The binder in these designs covered a largely nonpolar patch on a putative peroxiredoxin from Sphingobium. The patch was formed by an alanine-rich helix, a second helix bearing leucines and a glutamate, and the loops and strand beside them. All structures and outcomes here were computed, with each variant judged on its predicted interface and none measured at the bench.

Target sequence: MRDLRIIVTTGDAERLRGALVLACAQAALGGQASIFLQLDAVGLLQPSTQAPRDDAHRAAGLPTLATLVEEAVALGVTLTACQSGLALYRLSVGELPDGVEVGGPVSFLQATHDQARLILA

Starting binder, a 71-residue minibinder: SEFERRLRRIAEEARAEIRAKGPGISEDEIRRILFRNARELPSNLSFSEMLEAARAHHRVRREALERIRRQ

Co-folded model of the target and the binder:
Amino acid sequence: MRDLRIIVTTGDAERLRGALVLACAQAALGGQASIFLQLDAVGLLQPSTQAPRDDAHRAAGLPTLATLVEEAVALGVTLTACQSGLALYRLSVGELPDGVEVGGPVSFLQATHDQARLILA
Amino acid sequence: SEFERRLRRIAEEARAEIRAKGPGISEDEIRRILFRNARELPSNLSFSEMLEAARAHHRVRREALERIRRQ
């Protein structure tokens, strides 16, 4: 099964939520998934921020954004925050959710093999 | 539940296939076995069932990789 590699660039919580669900589905099929958060997407990892529509998801019996991040990490999904996005939001590495890595576009592309499935969310 | 029993059977079949390949099994072979066994999952999974399946496959993969590292 080809690796699934997803780039999220916007601060739209629904796009990151969708990427996390797809990554979890990849894990359910026995595959490997990675998510690279760039630009405004890194802002969604701020520790004190409730994501937009968390209340609506909770009411439907679905996890919050923060819970999805935790679940994905626990399933072996690689989450990487872009260094420039951390700078943009003045976010330190210690403020990231546990298990989220730091990297850049070059290292992300170096890890993206020719047969990998690359998706921009 | 029926889903939980089906998932346990799928996971045990994957474990058995991985073990049958012996200590020389590669990471790529493990992935192929997991993917093949995952085809037995129902196509209509709830979100919670999807997470249960993901957790089950993650455990099987981790167990197999730990065996390779000990060789």

The binder's third helix lay across target C24, A25, A27 and A28 and reached E71 and L75. Its second helix met the edge of the patch, near target M1 and L29. Each variant was built on the incumbent, the best design up to that point.

## Variant 1: H57M and R67W

Binder H57, in the third helix, hydrogen-bonded to the backbone of target A28 and packed on G30, while binder R67 had no steady contact. With H57M and R67W, the design scored far above the start and became the incumbent.

M57 gave up the hydrogen bond and packed against target A28 and G30, and W67 stayed off the interface. A flexible, nonpolar side chain may suit those small residues, though an indirect effect of W67 could not be excluded.

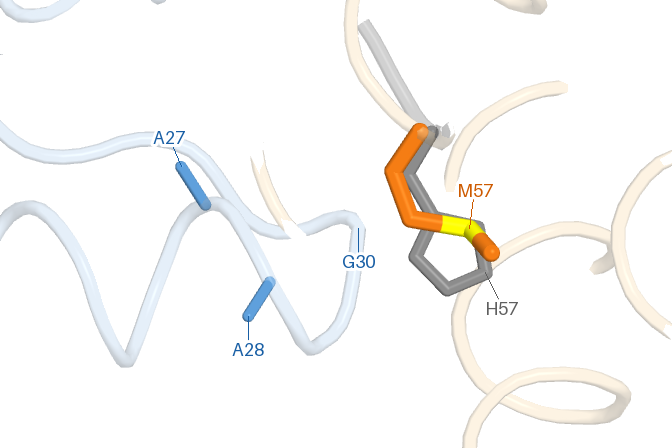
H57M beside target A27, A28 and G30, with the old side chain in gray, the new one in orange and target residues in blue. These views use one predicted model apiece and draw its polar contacts as dashes; the text goes by what most predictions agree on, which may be fewer bonds.

## Variant 2: L41V and M50L

L41V changed a binder loop residue that grazed target A28 and L29, and M50L changed one that packed on target C24 and A25. The pair underperformed the incumbent in silico.

V41 made no steady contact, and L50 kept A25 but lost C24. Both replacements had less reach, so either could have loosened the fit.

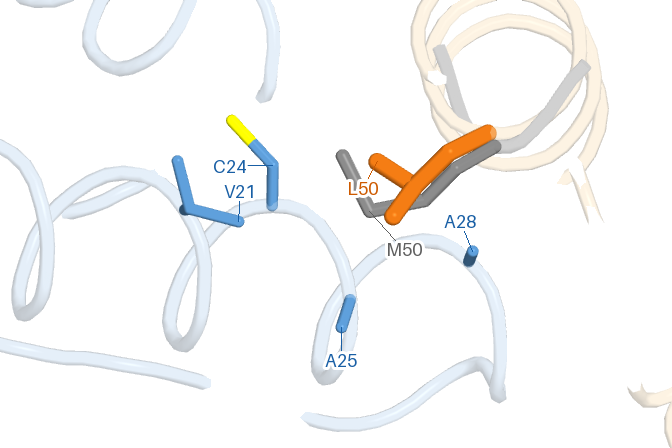
M50L with target V21, C24, A25 and A28.

## Variant 3: R32E

R32E reversed a charge in the binder's second helix, where the arginine had no lasting contact with the target. The variant scored about level with the incumbent and was not kept.

E32 formed a hydrogen bond to the backbone of target M1. A bond at such an exposed edge competes with water, which may be why it added little.

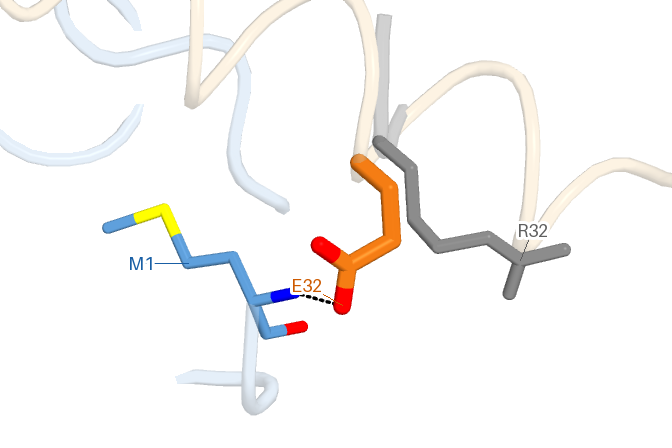
R32E next to target M1.

## Variant 4: L41V and M57Q

L41V again shortened the binder residue skimming target A28 and L29, while M57Q put an amide where methionine packed on target A28 and G30. Predicted affinity was lower than the incumbent's.

Q57 kept both contacts, but V41 had no steady partner and binder L34 lost target G30. Glutamine may be too polar for this spot, although L41V, shared with variant 2, could have accounted for both declines.

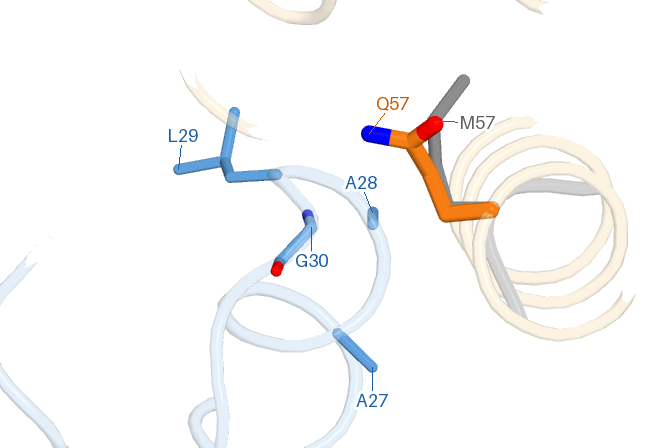
M57Q with target A27, A28, L29 and G30.

## Variant 5: L51N and R55F

Binder L51 rested on target C24, and binder R55 formed a salt bridge with target E71 while packing on L75. L51N with R55F was far less likely to bind, by the model.

The complex could not be placed with confidence, so new contacts were unknown. Putting an amide against a nonpolar surface and removing the partner of E71 were both plausible costs.

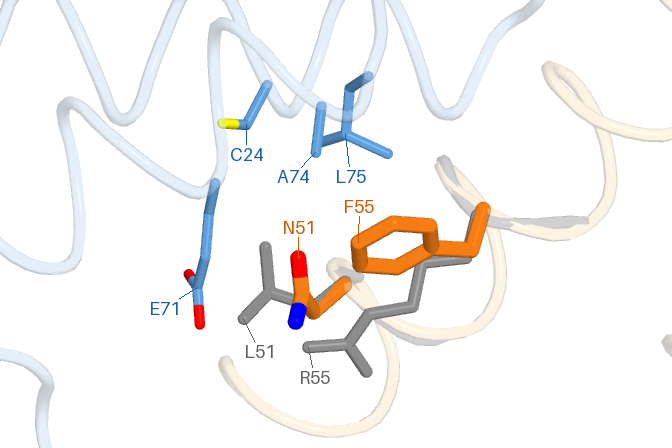
R55F and L51N with target C24, E71, A74 and L75.

## Variant 6: L34F

L34F enlarged a residue of the binder's second helix that packed on target G30. This single edit scored far below the incumbent.

F34 still touched G30, but binder A53 lost target A28 and binder M57 lost G30. A glycine lets the binder approach closely, and the rigid ring probably pushed the neighboring helix away.

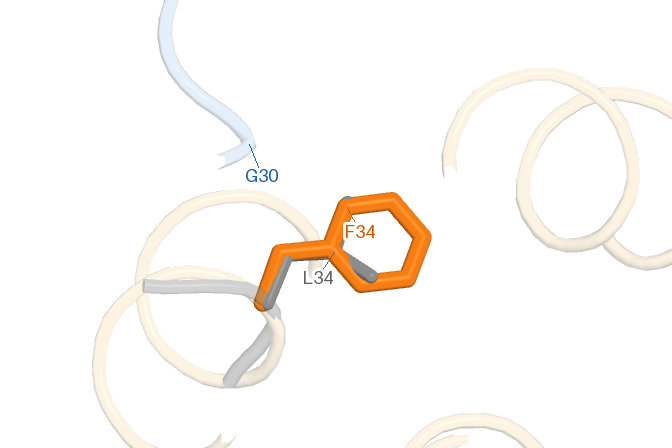
L34F against target G30.

## Variant 7: L51N and R61K

L51N replaced the binder leucine on target C24, this time alongside R61K, at an arginine that only brushed target Q32. The variant underperformed by a wide margin in silico.

No reliable pose emerged. R61K preserved the charge at a marginal contact, so suspicion fell on the asparagine shared with variant 5, though it was never tested alone.

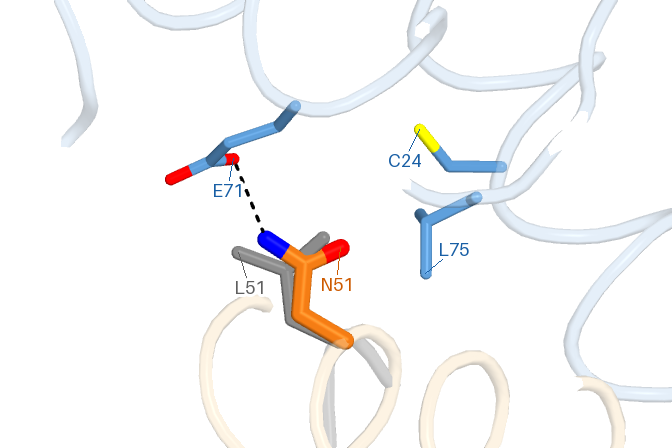
L51N with target C24, E71 and L75.

## Variant 8: A38F and R55S

A38F put a ring where a binder methyl group met target L29. R55S shortened the arginine that paired with target E71 and lay on L75. Predicted affinity was far lower.

The model settled on no dependable arrangement. Phenylalanine may have crowded L29, and serine could supply neither the charge nor the reach of arginine.

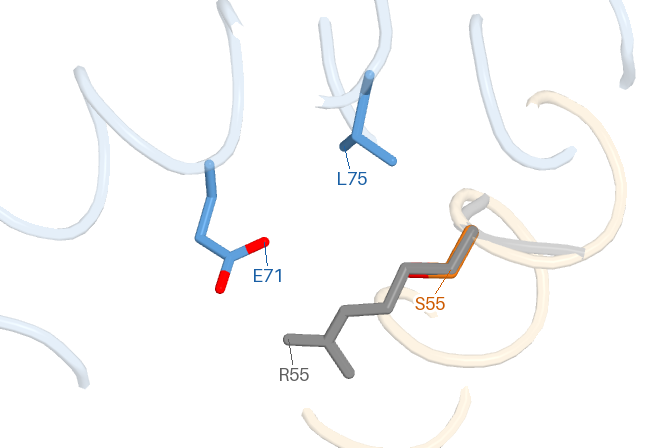
R55S, with the variant laid onto the earlier design's pose, near target E71 and L75.

## Variant 9: F35I and A38I

In the binder's second helix, F35 packed on target M1 and A38 on target L29. With F35I and A38I, the design scored far below the incumbent.

Its placement on the target was uncertain. Isoleucine branches close to the backbone and favors helices less than alanine does, and at position 38 it may also have been too bulky.

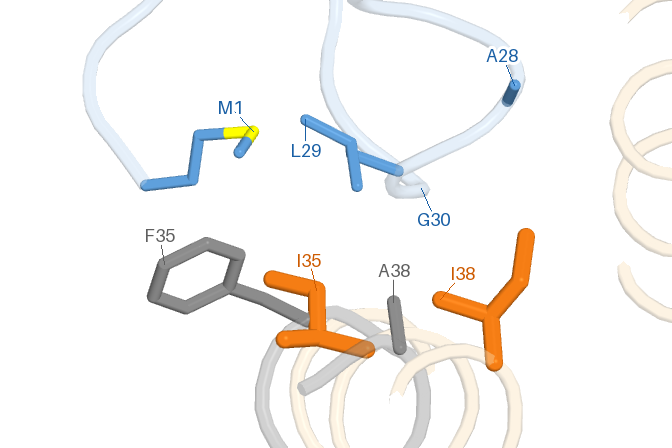
F35I and A38I with target M1, A28, L29 and G30.

## Variant 10: R31Y and L51Y

R31Y and L51Y introduced tyrosines where the binder packed on target Q32 and C24, respectively. By the model, the result was much less likely to bind.

Y31 packed on target G31 and Q32 and hydrogen-bonded to Q32, while Y51 kept C24. These contacts did not explain the drop, although a rigid ring at position 51 may have fitted poorly between the target's helices.

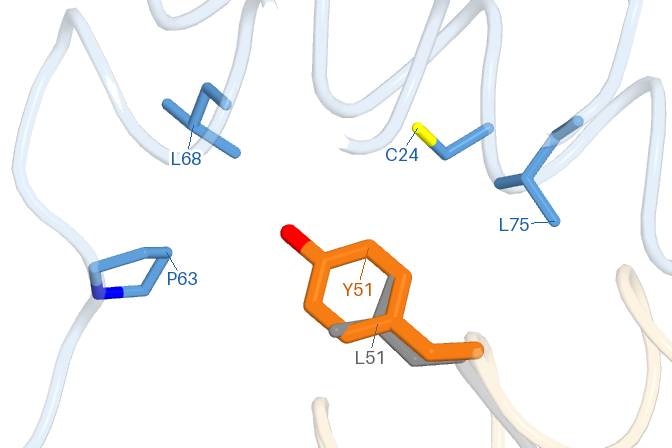
L51Y with target C24, P63, L68 and L75.

## Variant 11: L51M

L51M exchanged the branched binder leucine on target C24 for a longer, unbranched side chain. It outperformed the incumbent in silico and took its place.

M51 retained C24 and also packed on target E71 and L75, spanning both target helices. The gain belonged to this edit alone, and likely came from methionine's ability to extend along the surface while staying slim and nonpolar.

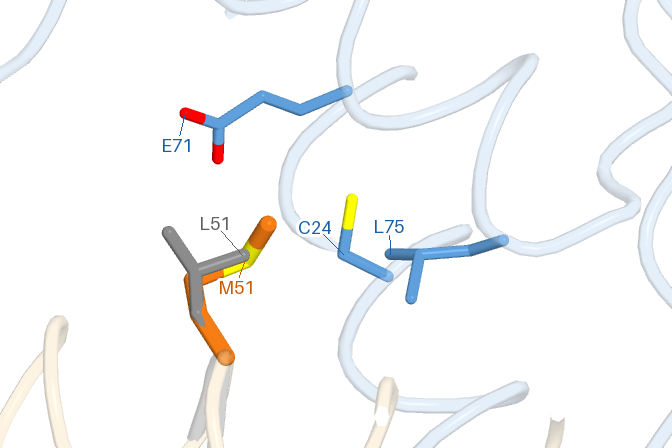
L51M with target C24, E71 and L75.

## Variant 12: R32P and A54R

Binder R32 now grazed target M1, and binder A54 nestled among target A27, A28 and L75. R32P with A54R had far lower predicted affinity.

The prediction gave no trustworthy pose. Proline could have disrupted the binder's second helix, and arginine probably could not fit the snug nonpolar space that had held a methyl group.

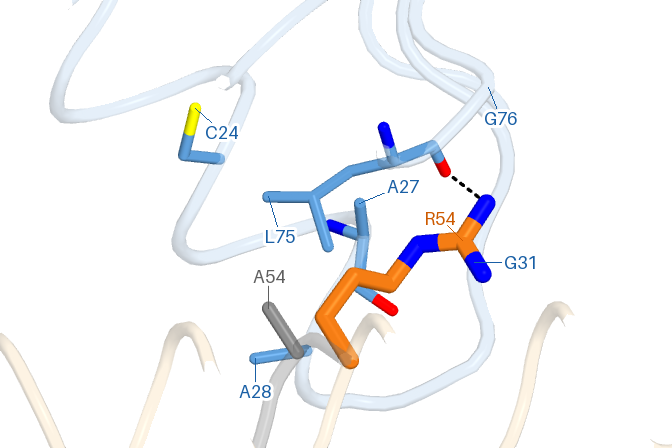
A54R with target C24, A27, A28, G31, L75 and G76.

## Variant 13: L34Y and M51S

L34Y altered the binder's contact with target G30, and M51S replaced the methionine spanning target C24, E71 and L75. Together they scored far below the incumbent.

Y34 only skimmed target A28, L29 and G30. S51 hydrogen-bonded to and packed on E71 but left C24 and L75. Binder F47 traded target L62 for C24 and E71, binder M50 lost C24, and binder H58 lost its bond to the target A74 backbone. The interface seemed to have shifted around an added ring and a new gap.

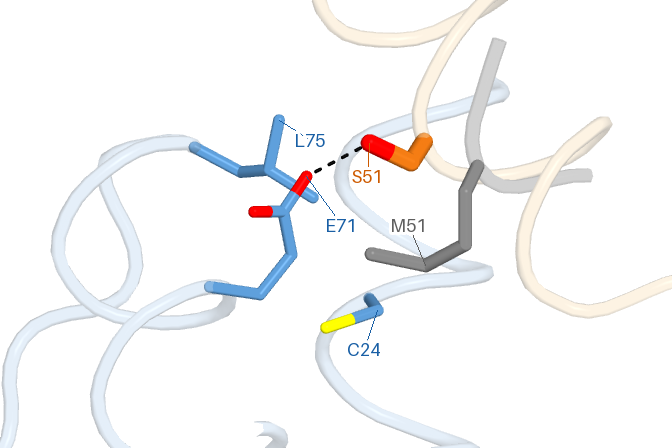
M51S with target C24, E71 and L75.

## Variant 14: A38V and A54E

A38V and A54E enlarged two binder alanines, the first on target L29 and the second against target A27, A28 and L75. The design was far less likely to bind, by the model.

No convincing complex was predicted. Glutamate would have buried a charge among nonpolar groups, and even valine may have crowded L29. Every variant enlarging either alanine had lost its pose, though always with a second edit present.

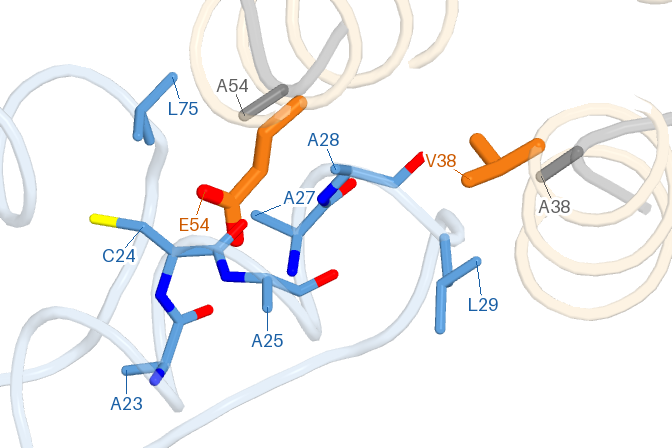
A54E and A38V, with the variant laid onto the earlier design's pose, near target C24, A27, A28, L29 and L75.

## Variant 15: M57H and W67R

M57H and W67R restored the starting residues where binder M57 packed on target A28 and G30 and binder W67 had no steady partner. The reversal underperformed the incumbent in silico.

H57 regained its hydrogen bond to the A28 backbone and packed on G30, while R67 stayed clear. This agreed with variant 1 and suggested that nonpolar packing was worth more here than the bond, but again the two positions changed together.

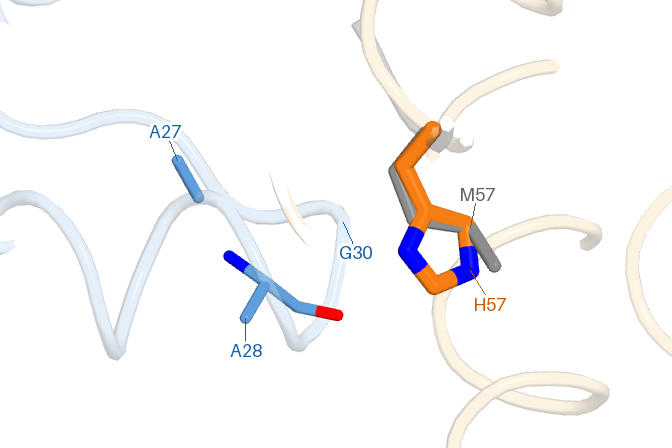
M57H with target A27, A28 and G30.

## Variant 16: R32S and L34Y

R32S shortened the binder arginine brushing target M1, and L34Y replaced the leucine on target G30. Predicted affinity fell far below the incumbent's.

S32 had no steady contact, Y34 made only glancing ones with target A28, L29 and G30, and binder A53 lost A28. Since position 32 had tolerated a charge reversal and L34F had been costly alone, the ring was the likelier cause.

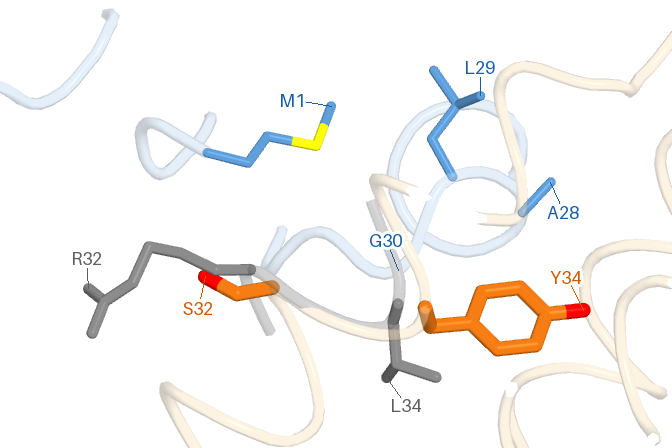
L34Y and R32S with target M1, A28, L29 and G30.

## Variant 17: F35A and R61L

F35A removed the binder ring packed on target M1, and R61L replaced an arginine in slight contact with target Q32. This variant scored above the incumbent and succeeded it.

A35 lightly touched target M1 and L29, and L61 had no steady contact. Binder R31 gained hydrogen bonds to the backbone of target G30 and G31, while binder A53 lost target A28. Less bulk may have let the second helix settle against the glycine loop, but neither edit was isolated.

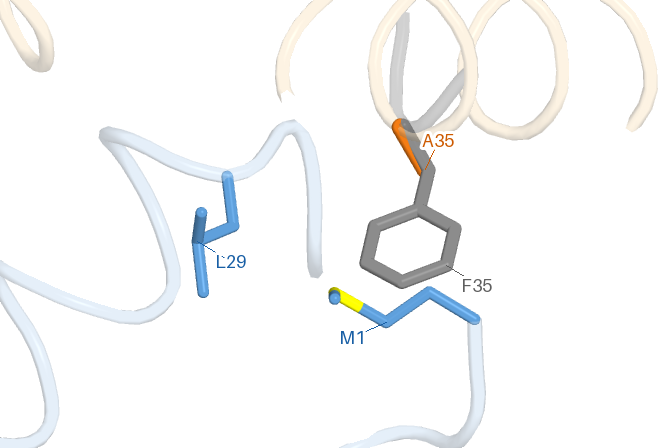
F35A with target M1 and L29.

## Variant 18: R39Q and S48Q

R39Q and S48Q changed residues in the binder's second and third helices, neither in steady contact with the target. Predicted affinity was essentially unchanged, and the incumbent stayed.

Q39 remained off the interface and Q48 just reached target G61. Both positions probably faced mostly solvent, where one polar residue can stand in for another.

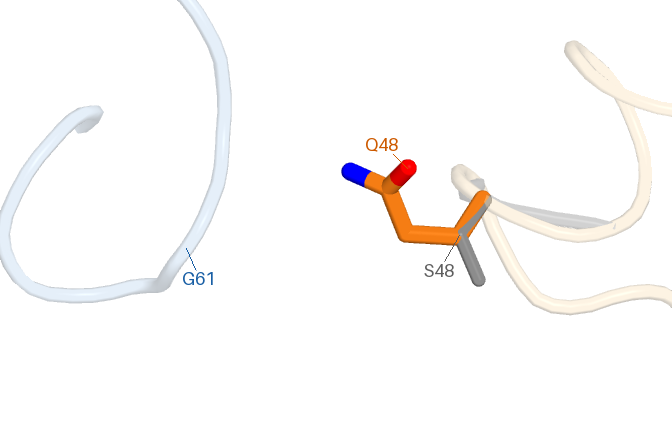
S48Q near target G61.

## Variant 19: F47I and R55A

Binder F47 packed on target L62, P63 and L68, and binder R55 paired with target E71 and lay on L75. F47I with R55A greatly underperformed the incumbent in silico.

I47 kept L62 and P63 but missed L68, and A55 lost the salt bridge and scarcely reached L75. Binder L34 also lost target G30, and binder M51 lost L75. Shortening both side chains probably loosened the whole interface, with their separate shares unknown.

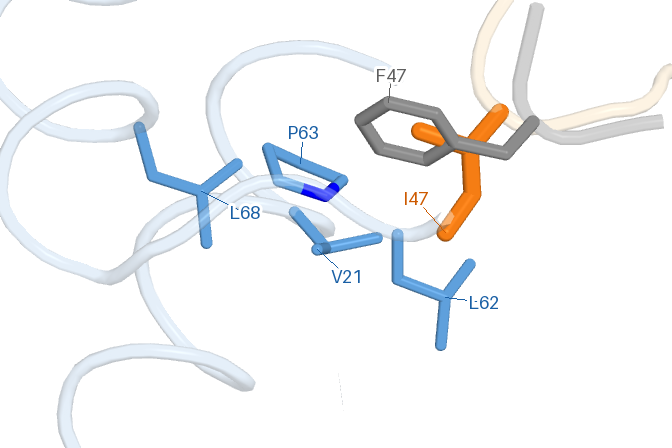
F47I with target V21, L62, P63 and L68.

## The resulting design

The best design was variant 17, carrying F35A, L51M, H57M, R61L and R67W. It scored far above the start and had a confidently predicted interface.

Final binder: SEFERRLRRIAEEARAEIRAKGPGISEDEIRRILARNARELPSNLSFSEMMEAARAMHRVLREALEWIRRQ

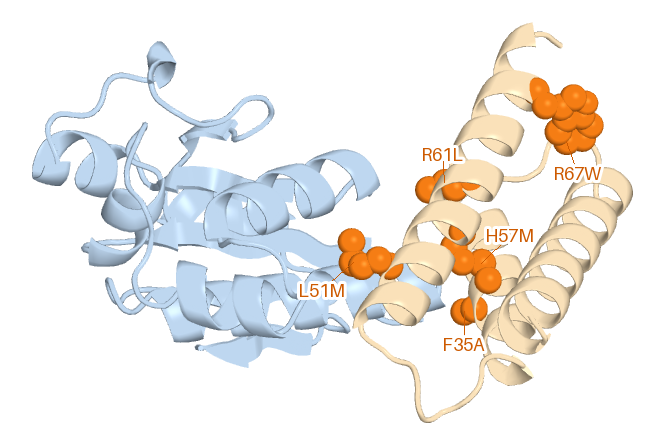
The whole final complex, with the target in pale blue, the binder in pale orange and side chains that differ from the start as orange spheres.

## What the target wanted

The predictions favored a close, nonpolar fit along the binder's third helix. Flexible methionine at 51 spanned target C24, E71 and L75, the only improvement traced to a single edit. The best design also had an aromatic F47 on target L62, P63 and L68, M50 on V21 and A25, and M57 on A28. Small alanines at binder 38 and 54 sat against target L29 and against A27, A28 and L75, respectively, and leucine at 34 suited target G30.

Polar contacts bordered this core. Binder R55 supplied a positive charge for target E71, binder H58 bonded to the backbone of target A74 and L75, and binder R31 bonded to target Q32 and the backbone of G30 and G31. Binder positions 32, 39 and 48 tolerated the polar substitutions in variants 3 and 18, and position 35 did not need its ring when paired with R61L.

The predictions argued most directly against an aromatic ring at binder position 34. On the evidence of paired edits, they also disfavored enlarging A38 or A54, placing a small polar residue or tyrosine at 51, shortening F47, and giving up the salt bridge from R55.